# Swapping side chains on a minibinder for a NUDIX hydrolase

The target is a NUDIX hydrolase from Actinomycetes, or possibly one domain of it: MTAARPAWLERVMSEVEREQPEAFEIFAPPVDPERRSAVLVLFGPTDDGGVDVVLTARSRDLRAHPGQVSFPGGRVDPTDAGPVEAALREAHEEVGIEPASVDVVGSMPPLFLTPSGNAVTPVLGWWPTPGSVRVVDPAEVAQVERVRLTELVDPARRFTVVHPSGYSGPGFEASGLFVWGFTAMLLGAVLDLAGLAEPWDAEVERPIPEHILSDWLRHRR

The starting design is an 88-residue minibinder: SKLEKAIELNKEALEAQDKYFDNGEDEEYFKAMIEKVVQAKELLKNASEEDKKKAQKYANRVGLTAIENGLDMKEAIEIAEEIYEKVR

Predicted starting complex, target first:
């Protein structure tokens, strides 16, 4: 089934250019970031006229971020023409998304994680005739899901994730995935810019799940 | 203002985190990151809730990147509590 690009995808791009959300505002971008990554924020139609987004969970055997939920993506390498090509290449390599099947809406401004210019570029895409997603490399990716927006905007599935370090940030629980950290921040910002977000109770708190913390401690050394 | 100084301290903490990774994971930068986060919180302990919220988003970025970059958050908490006891 082929579906037209929703108008709110254009709104995400126009709104982020007009006024960057809180997540983007912390540092002025450097001219030449030292480390660059790209992620593919890929929306597509569902059978019932709704919309979903592709999310992955990393293999628990990896040293960095075991089990973490993220958008498909990775480092921009020297052979990429830029972050769009990197996001599409990584999505293909990780979960089998065909680059030619993606209607690229645009690149959102890079998120500068530190003053030295560690940057992640979100690439916004529409999947007009969705294919199958699958785990292509189980050593890297443990799970891939097309997660319905109705789950992500449901206030009952929203909460504040907390950590004893004092960290406090947005969270989602959807399709068996616990979404937190950078991915939840970006997803929340995209939903806000799209005008799709519903009010939710930020006083509902959840800790980072024990198994995620145990996996990270296991890989500390 | 105190708010502006607290925001600057959190930005310096992020810079120390970068230097930690760029300089062979030198513990001096790890401790400096934690010290700046603690100083920023202390500076605002009697601030309005509005100012605390404004500063908190910068502190959250420091915590988020530390957790996601795999810094030892148990050790970070222990160092922070040790510093905080000396400030009290």
């Amino acid at each position: 089934m082929t579906a037209a690009r929703p108008a709110w995808l254009e709104r995400v791009m126009s709104e982020v250019e007009r006024e960057q959300p809180e997540a983007f505002e912390i540092f002025a971008p450097p001219v030449d970031p030292e480390r660059r990554s790209a992620v593919l924020v890929l929306f597509g139609p569902t059978d019932d006229g709704g919309v979903d987004v592709v999310l992955t969970a990393r293999s628990r055997d990896l040293r960095a971020h075991p089990g973490q939920v993220s958008f498909p993506g990775g480092r921009v390498d020297p052979t990429d023409a830029g972050p769009v090509e990197a996001a599409l290449r990584e999505a293909h390599e990780e979960v089998g998304i065909e680059p030619a099947s993606v209607d690229v809406v645009g690149s959102m401004p890079p998120l500068f994680l530190t003053p030295s210019g560690n940057a992640v570029t979100p690439v916004l895409g529409w999947w007009p005739t969705p294919g199958s997603v699958r785990v292509v490399d189980p050593a890297e990716v443990a799970q891939v899901e097309r997660v319905r927006l109705t789950e992500l905007v449901d206030p009952a599935r929203r909460f504040t994730v907390v950590h004893p370090s004092g960290y406090s940030g947005p969270g989602f629980e959807a399709s068996g995935l616990f979404v937190w950290g950078f991915t939840a921040m970006l997803l929340g910002a995209v939903l806000d810019l799209a005008g799709l977000a519903e009010p939710w109770d930020a006083e509902v708190e959840r800790p980072i799940p024990e198994h995620i913390l145990s996996d990270w401690l296991r890989h500390r050394r | 203002s105190k708010l502006e100084k607290a925001i600057e301290l959190n930005k310096e903490a992020l810079e120390a985190q970068d230097k930690y990774f760029d300089n062979g994971e030198d513990e001096e930068y790890f401790k400096a990151m934690i010290e700046k986060v603690v100083q920023a919180k202390e500076l605002l302990k009697n601030a309005s809730e509005e100012d605390k919220k404004k500063a908190q988003k910068y502190a959250n970025r420091v915590g988020l990147t530390a957790i996601e970059n795999g810094l030892d958050m148990k050790e970070a908490i222990e160092i922070a509590e040790e510093i905080y006891e000396k400030v009290r």

The site runs from the target's E22, I26 and F27, past loops carrying H65 and L113 to P115, to the H163 to S168 segment and nearby W180 and W216. The binder lays helix 3 across this surface, with helices 1 and 4 contributing on either side.

All structures and binding effects here are computed estimates that experiments would need to confirm. Each step alters the incumbent, the best design so far, and its swaps carry forward only if the result outperforms it.

## D72E

What does D72E do in a binder loop? Predicted binding is weaker. D72 only grazes the target's R220, and glutamate keeps its charge, yet the variant has no reliable bound pose. So faint a contact does not explain the loss.

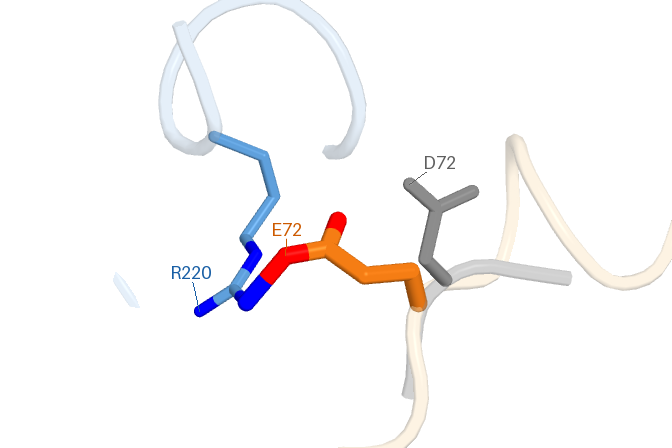
D72E beside the target's R220, with the old side chain gray, the new one orange and the target residue blue. In every panel, a dashed line is a polar contact in that particular model; the text follows the consensus of the predictions, so the two can differ.

## Q56L and I67W

How do Q56L and I67W fare on helix 3? The modelled interaction stays about the same. L56 lies against the target's T160 and S168 to P170, while W67 trades the target's H163 and Y167 for I208 and L213. The binder shifts and helix 1 loses contacts, which may cancel the gains.

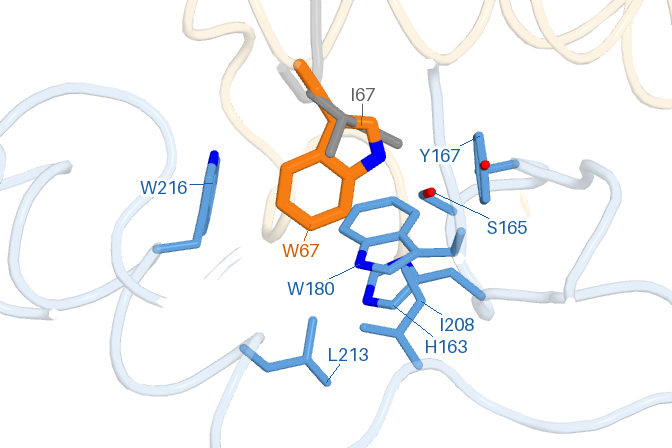
I67W among the target's H163, Y167, W180, I208, L213 and W216.

## K57N and D72E

What if K57N on helix 3 accompanies D72E? The pair underperforms in silico. K57 rests on the target's E22 and forms a salt bridge with E25, whereas the variant cannot be placed with confidence. D72E does that alone, so this step says little about asparagine.

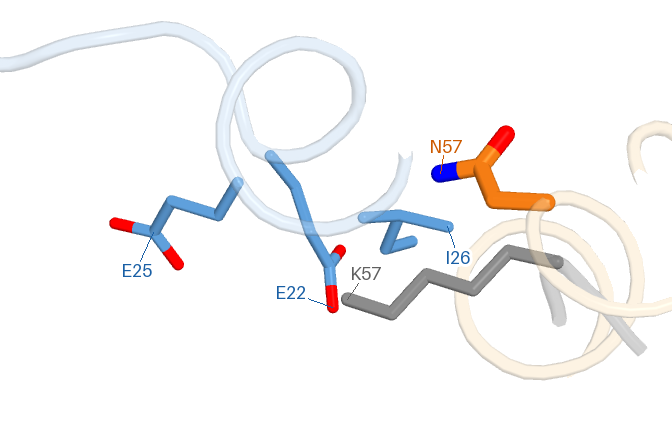
K57N near the target's E22, E25 and I26.

## N60K and E68S

Where do N60K and E68S, both on helix 3, lead? To weaker predicted binding and an uncertain pose. In the incumbent, N60 hydrogen bonds to the target's S168 backbone, and E68 to its Q68 and the F182 backbone. Disturbing these bonds may be costly, but either swap could be responsible.

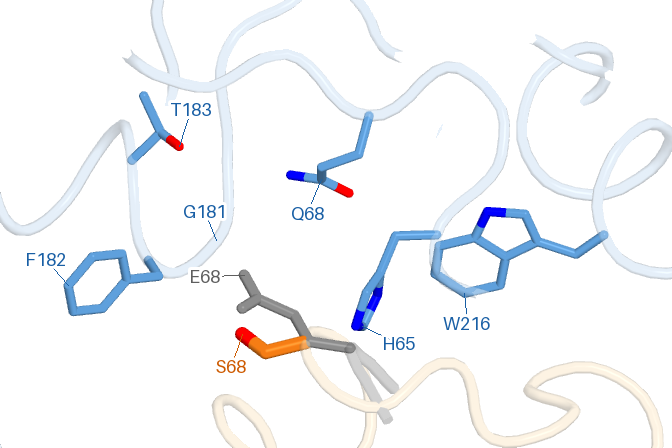
E68S with the target's H65, Q68 and F182.

## R61Q and E68D

Does shortening helix 3 side chains through R61Q and E68D matter? Predicted binding is essentially unchanged. Q61 gives up arginine's hydrogen bonds to the target's A23 and F112 backbones and leans on F27. D68 bonds to the target's H65 in place of Q68 and F182. The pose shifts, and new contacts along helix 3 may compensate.

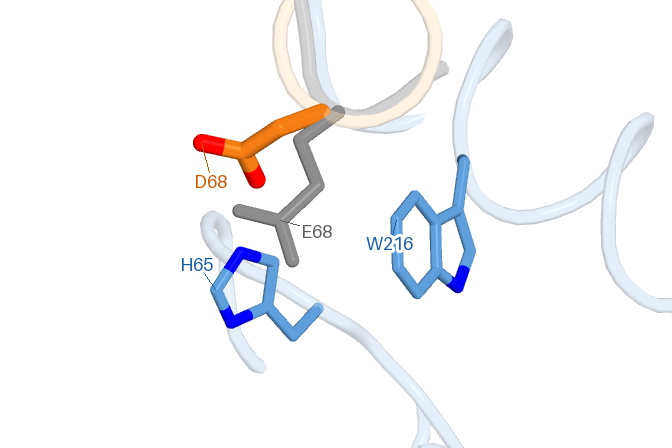
E68D near the target's H65 and W216, with the old binder laid onto the new pose.

## K11I and N60Y

What about K11I on helix 1 with N60Y on helix 3? The modelled interaction gets weaker, and no dependable pose emerges. K11 originally touches the target's F27, and N60 bonds to its S168 backbone. Tyrosine may be too bulky for that close approach, though the swaps are not separated.

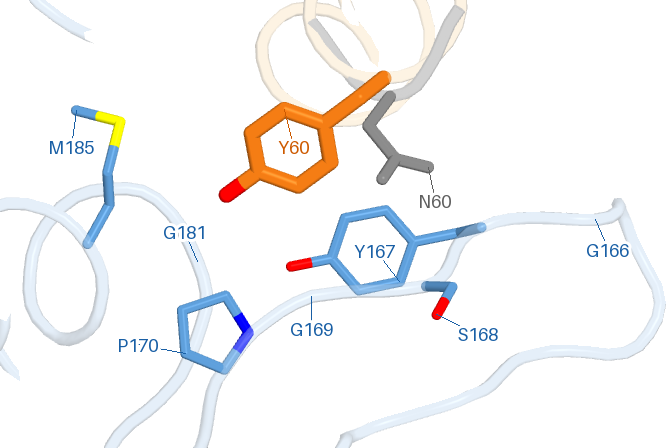
N60Y beside the target's G166 to P170.

## D72Q

How does the loop take a neutral amide, D72Q? This swap underperforms in silico. Aspartate's glancing contact with the target's R220 again gives way to an unresolved pose. Since glutamate and glutamine both lose, the loop may depend on the shorter side chain for its own shape.

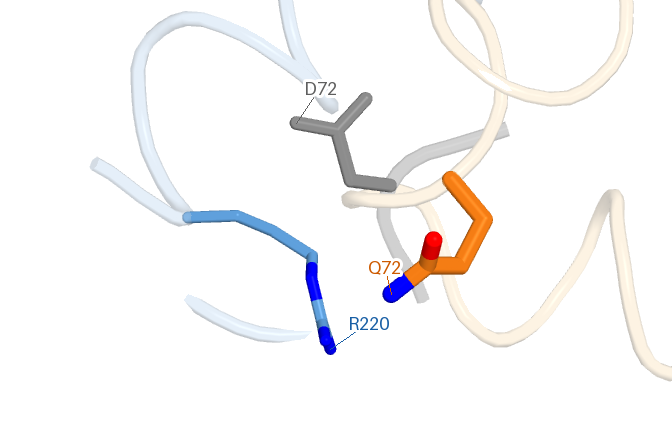
D72Q next to the target's R220.

## Y58V, N69F and D72W

What happens with Y58V and N69F on helix 3, plus D72W? Predicted binding is far weaker, with no convincing pose. Valine removes a ring that rests on the target's I26, while large aromatics replace residues that merely skim its H65 and R220. Lost packing and crowding are both plausible causes.

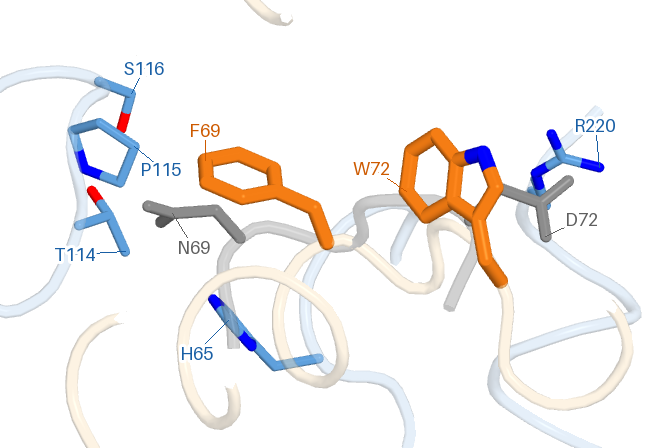
N69F and D72W with the target's H65, T114 to S116 and R220.

## K57L

What does K57L bring to helix 3? Predicted binding is stronger, and this variant replaces the starting design as incumbent. Leucine forfeits the salt bridge to the target's E25, but keeps contact with E22 and adds I26. The binder's K54 also pairs with E22, and its R61 bonds to the I26 backbone. Covering nonpolar I26 seems worth more than the original charge pair.

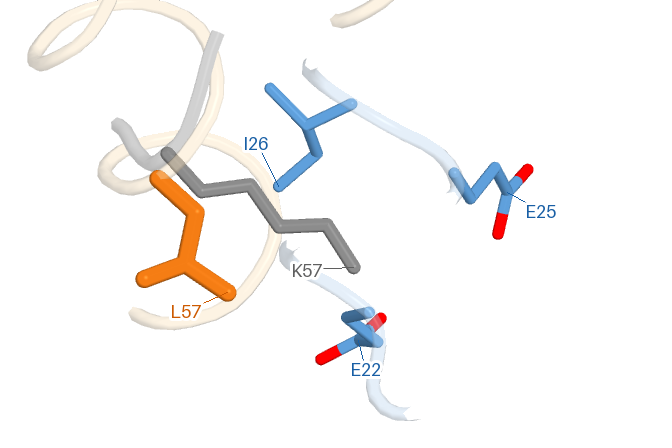
K57L against the target's E22, E25 and I26.

## G63H

Is there room for G63H in the middle of helix 3? There is: the modelled interaction gets stronger, and the swap is kept. Glycine hardly reaches the target's Y167. Histidine lies along S165, G166 and Y167 and hydrogen bonds to both the backbone and side chain of S165. The pose shifts and the binder's I67 loses some packing, but filling this space with a polar ring apparently outweighs that.

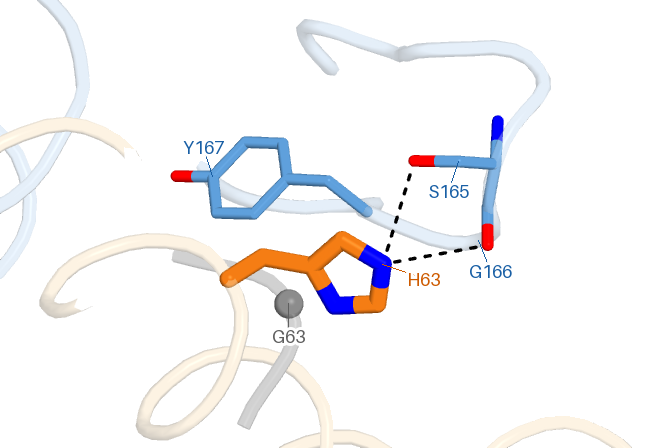
G63H alongside the target's S165, G166 and Y167.

## H63N and K74F

How does H63N fare together with K74F on helix 4? The combination underperforms in silico. N63 bonds to the target's G166 backbone and still touches Y167, but lets go of S165. F74 exchanges a salt bridge with the target's E210 for contact with L217. Either trade could account for the drop.

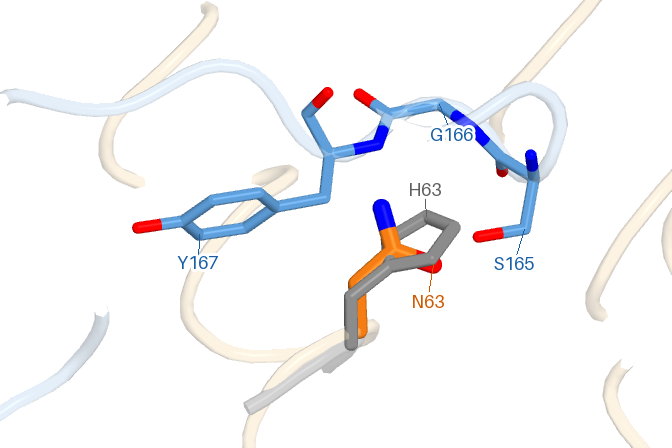
H63N by the target's S165, G166 and Y167.

## I67F and I77Y

What comes of the aromatic swaps I67F and I77Y, on helices 3 and 4? They outperform the incumbent in silico and both carry forward. F67 keeps the target's W180 and also reaches its Q68 and I212, while Y77 retains the target's P164 but loses H163. The wider reach of F67 is a plausible explanation, although this step does not isolate it.

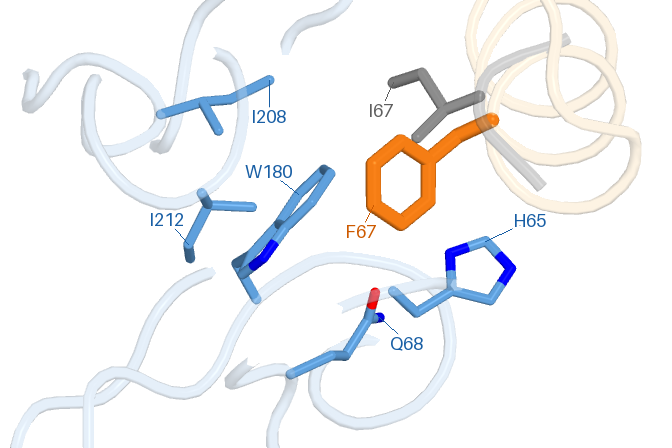
I67F among the target's Q68, W180 and I212.

## L14Y, F67I and N69L

What if L14Y on helix 1 joins F67I and N69L on helix 3? Predicted binding is weaker. Y14 only brushes the target's loop around T114, and L69 settles on T114 and P115. I67 touches the target's W180 and W216 but lacks the ring's contacts with Q68 and I212. The added loop contacts evidently do not rescue the combination.

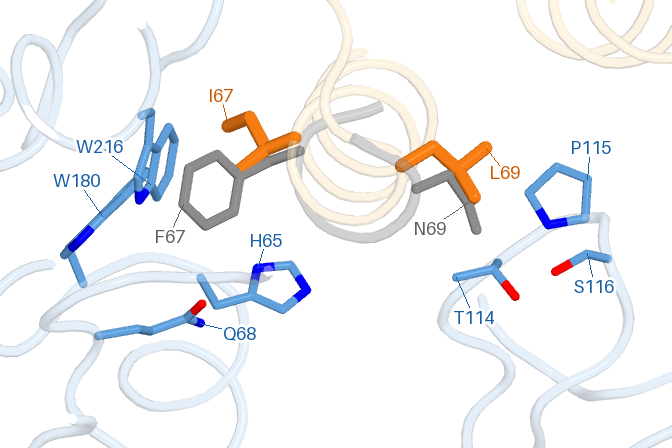
F67I and N69L with the target's Q68, T114, P115, W180 and W216.

## E68M and Y77I

How does E68M on helix 3 do alongside the reversal Y77I? The modelled interaction gets stronger, giving a new incumbent. Like the glutamate before it, M68 lies against the target's H65 and L113, and its backbone now bonds to H65. I77 spans the target's H163 to S165, and the binder's F67 gains H163 and Y167. An uncharged chain at 68 may be easier to bury, but the credit belongs to the pair.

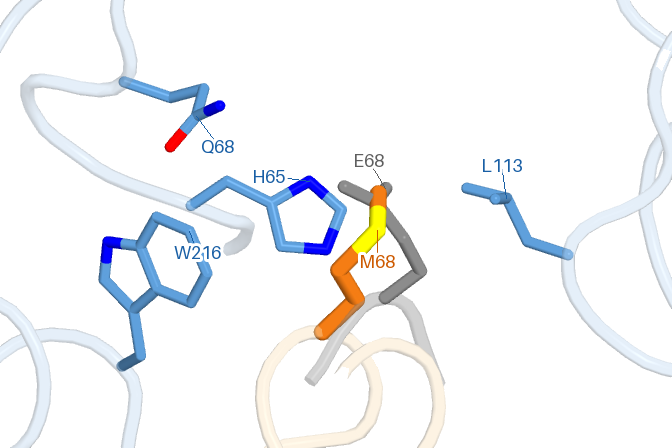
E68M near the target's H65, Q68, L113 and W216.

## F67I

What does F67I do by itself? It underperforms in silico. F67 sits in a largely hydrophobic target pocket formed by H163, Y167, W180, I208, L213 and W216. The smaller isoleucine loses W180 and L213, and the binder's H63 loosens its hold on the target's S165. In this background, the ring appears to fill the pocket better.

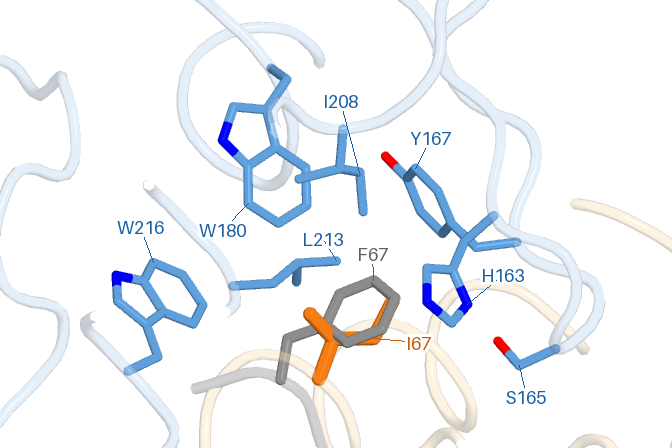
F67I among the target's H163, Y167, W180, I208, L213 and W216.

## L14Y

And L14Y alone, on helix 1? Predicted binding is about level, so the incumbent stays. Leucine has no stable target contact, whereas tyrosine hydrogen bonds to the target's T114. Meanwhile the binder's H63 loses a bond to the target's S165, so the changes may offset each other.

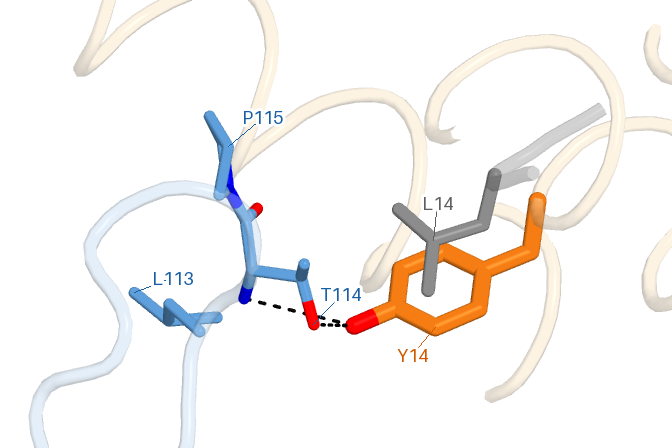
L14Y beside the target's L113, T114 and P115.

## F67I and N69L

What follows from pairing F67I with N69L? The modelled interaction gets much weaker. L69 picks up the target's P115, but I67 holds only W180 and W216, and the binder's H63 loses its hydrogen bonds to S165. The drop exceeds that of F67I alone, suggesting that leucine at 69 disturbs how helix 3 sits.

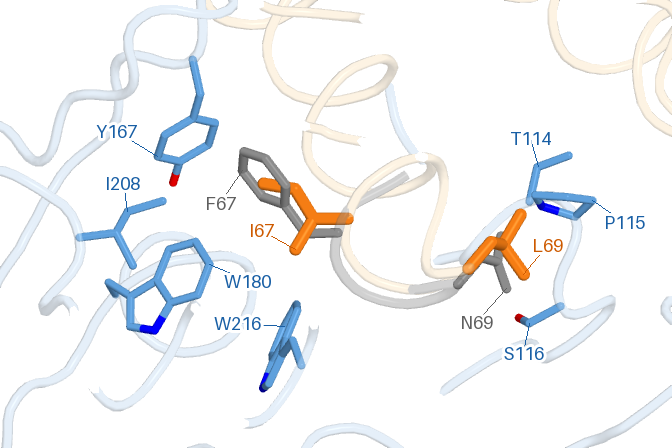
F67I and N69L near the target's P115, Y167, W180 and W216.

## L14Y, F67I and M73L

How do L14Y and F67I behave with M73L on helix 4? The trio outperforms the incumbent in silico and takes its place. L73 nestles against the target's H163 and S165, which methionine only skims. Y14 has no lasting contact, and I67 keeps just Y167 and W216 of the target's pocket. Since L14Y alone is neutral and F67I alone loses, M73L is the likeliest contributor, but it is never tested alone and may depend on its partners.

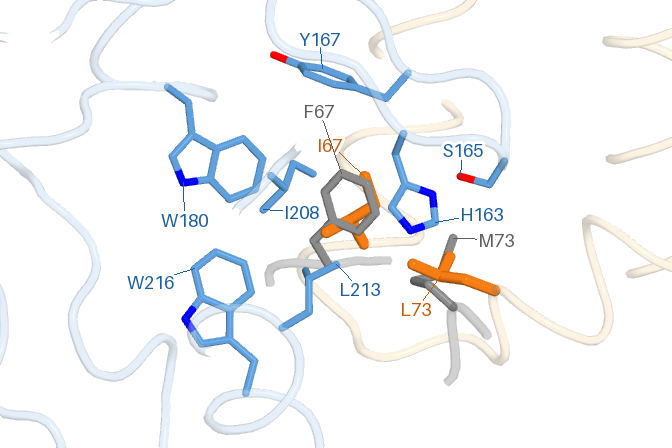
F67I and M73L with the target's H163, S165, Y167 and W216.

## The resulting design

The best design overall carries L14Y, K57L, G63H, E68M and M73L: SKLEKAIELNKEAYEAQDKYFDNGEDEEYFKAMIEKVVQAKELLKNASEEDKKKAQLYANRVHLTAIMNGLDLKEAIEIAEEIYEKVR

Its predicted binding is far stronger than the starting design's, and its interface is modelled with confidence.

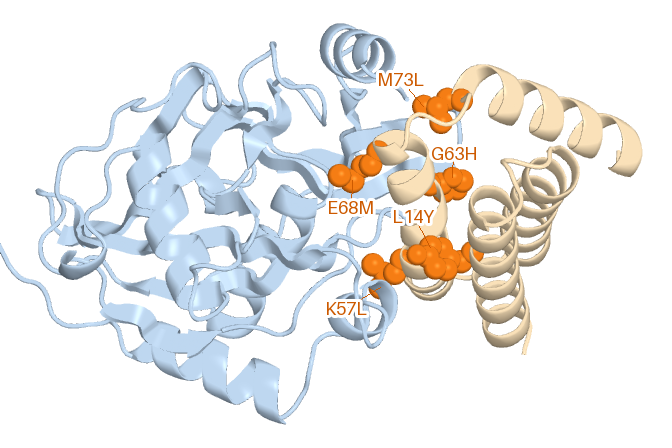
The whole final complex, with the target pale blue, the binder pale orange and side chains that differ from the start as orange spheres.

## What this target wants from a binder

The predictions favor an interface carried by the binder's helix 3. At one end, leucine suits position 57, near the target's I26, while K54 and Y58 supply polar partners for the target's E22 and R61 lies over I26 and F27. In the middle, asparagine at 60 and histidine at 63 hydrogen bond to the target's backbone between S165 and S168, and L64 joins them against Y167.

Farther along, the predictions favor nonpolar side chains: methionine at 68 against the target's H65, and leucine at 73 and isoleucine at 77 over its H163 to S165, though each wins only in combination. Position 67 takes a hydrophobic residue facing the target's Y167 and W216. Phenylalanine wins the direct comparison, yet isoleucine serves in the best design.

The predictions argue against replacing the binder's D72, even conservatively, and against large hydrophobic residues at 69. Long or bulky side chains at 60 are also suspect, though tested only alongside other swaps. Extra contacts with the target's T114 and P115 bring no evident benefit when the hold on S165 slips in exchange.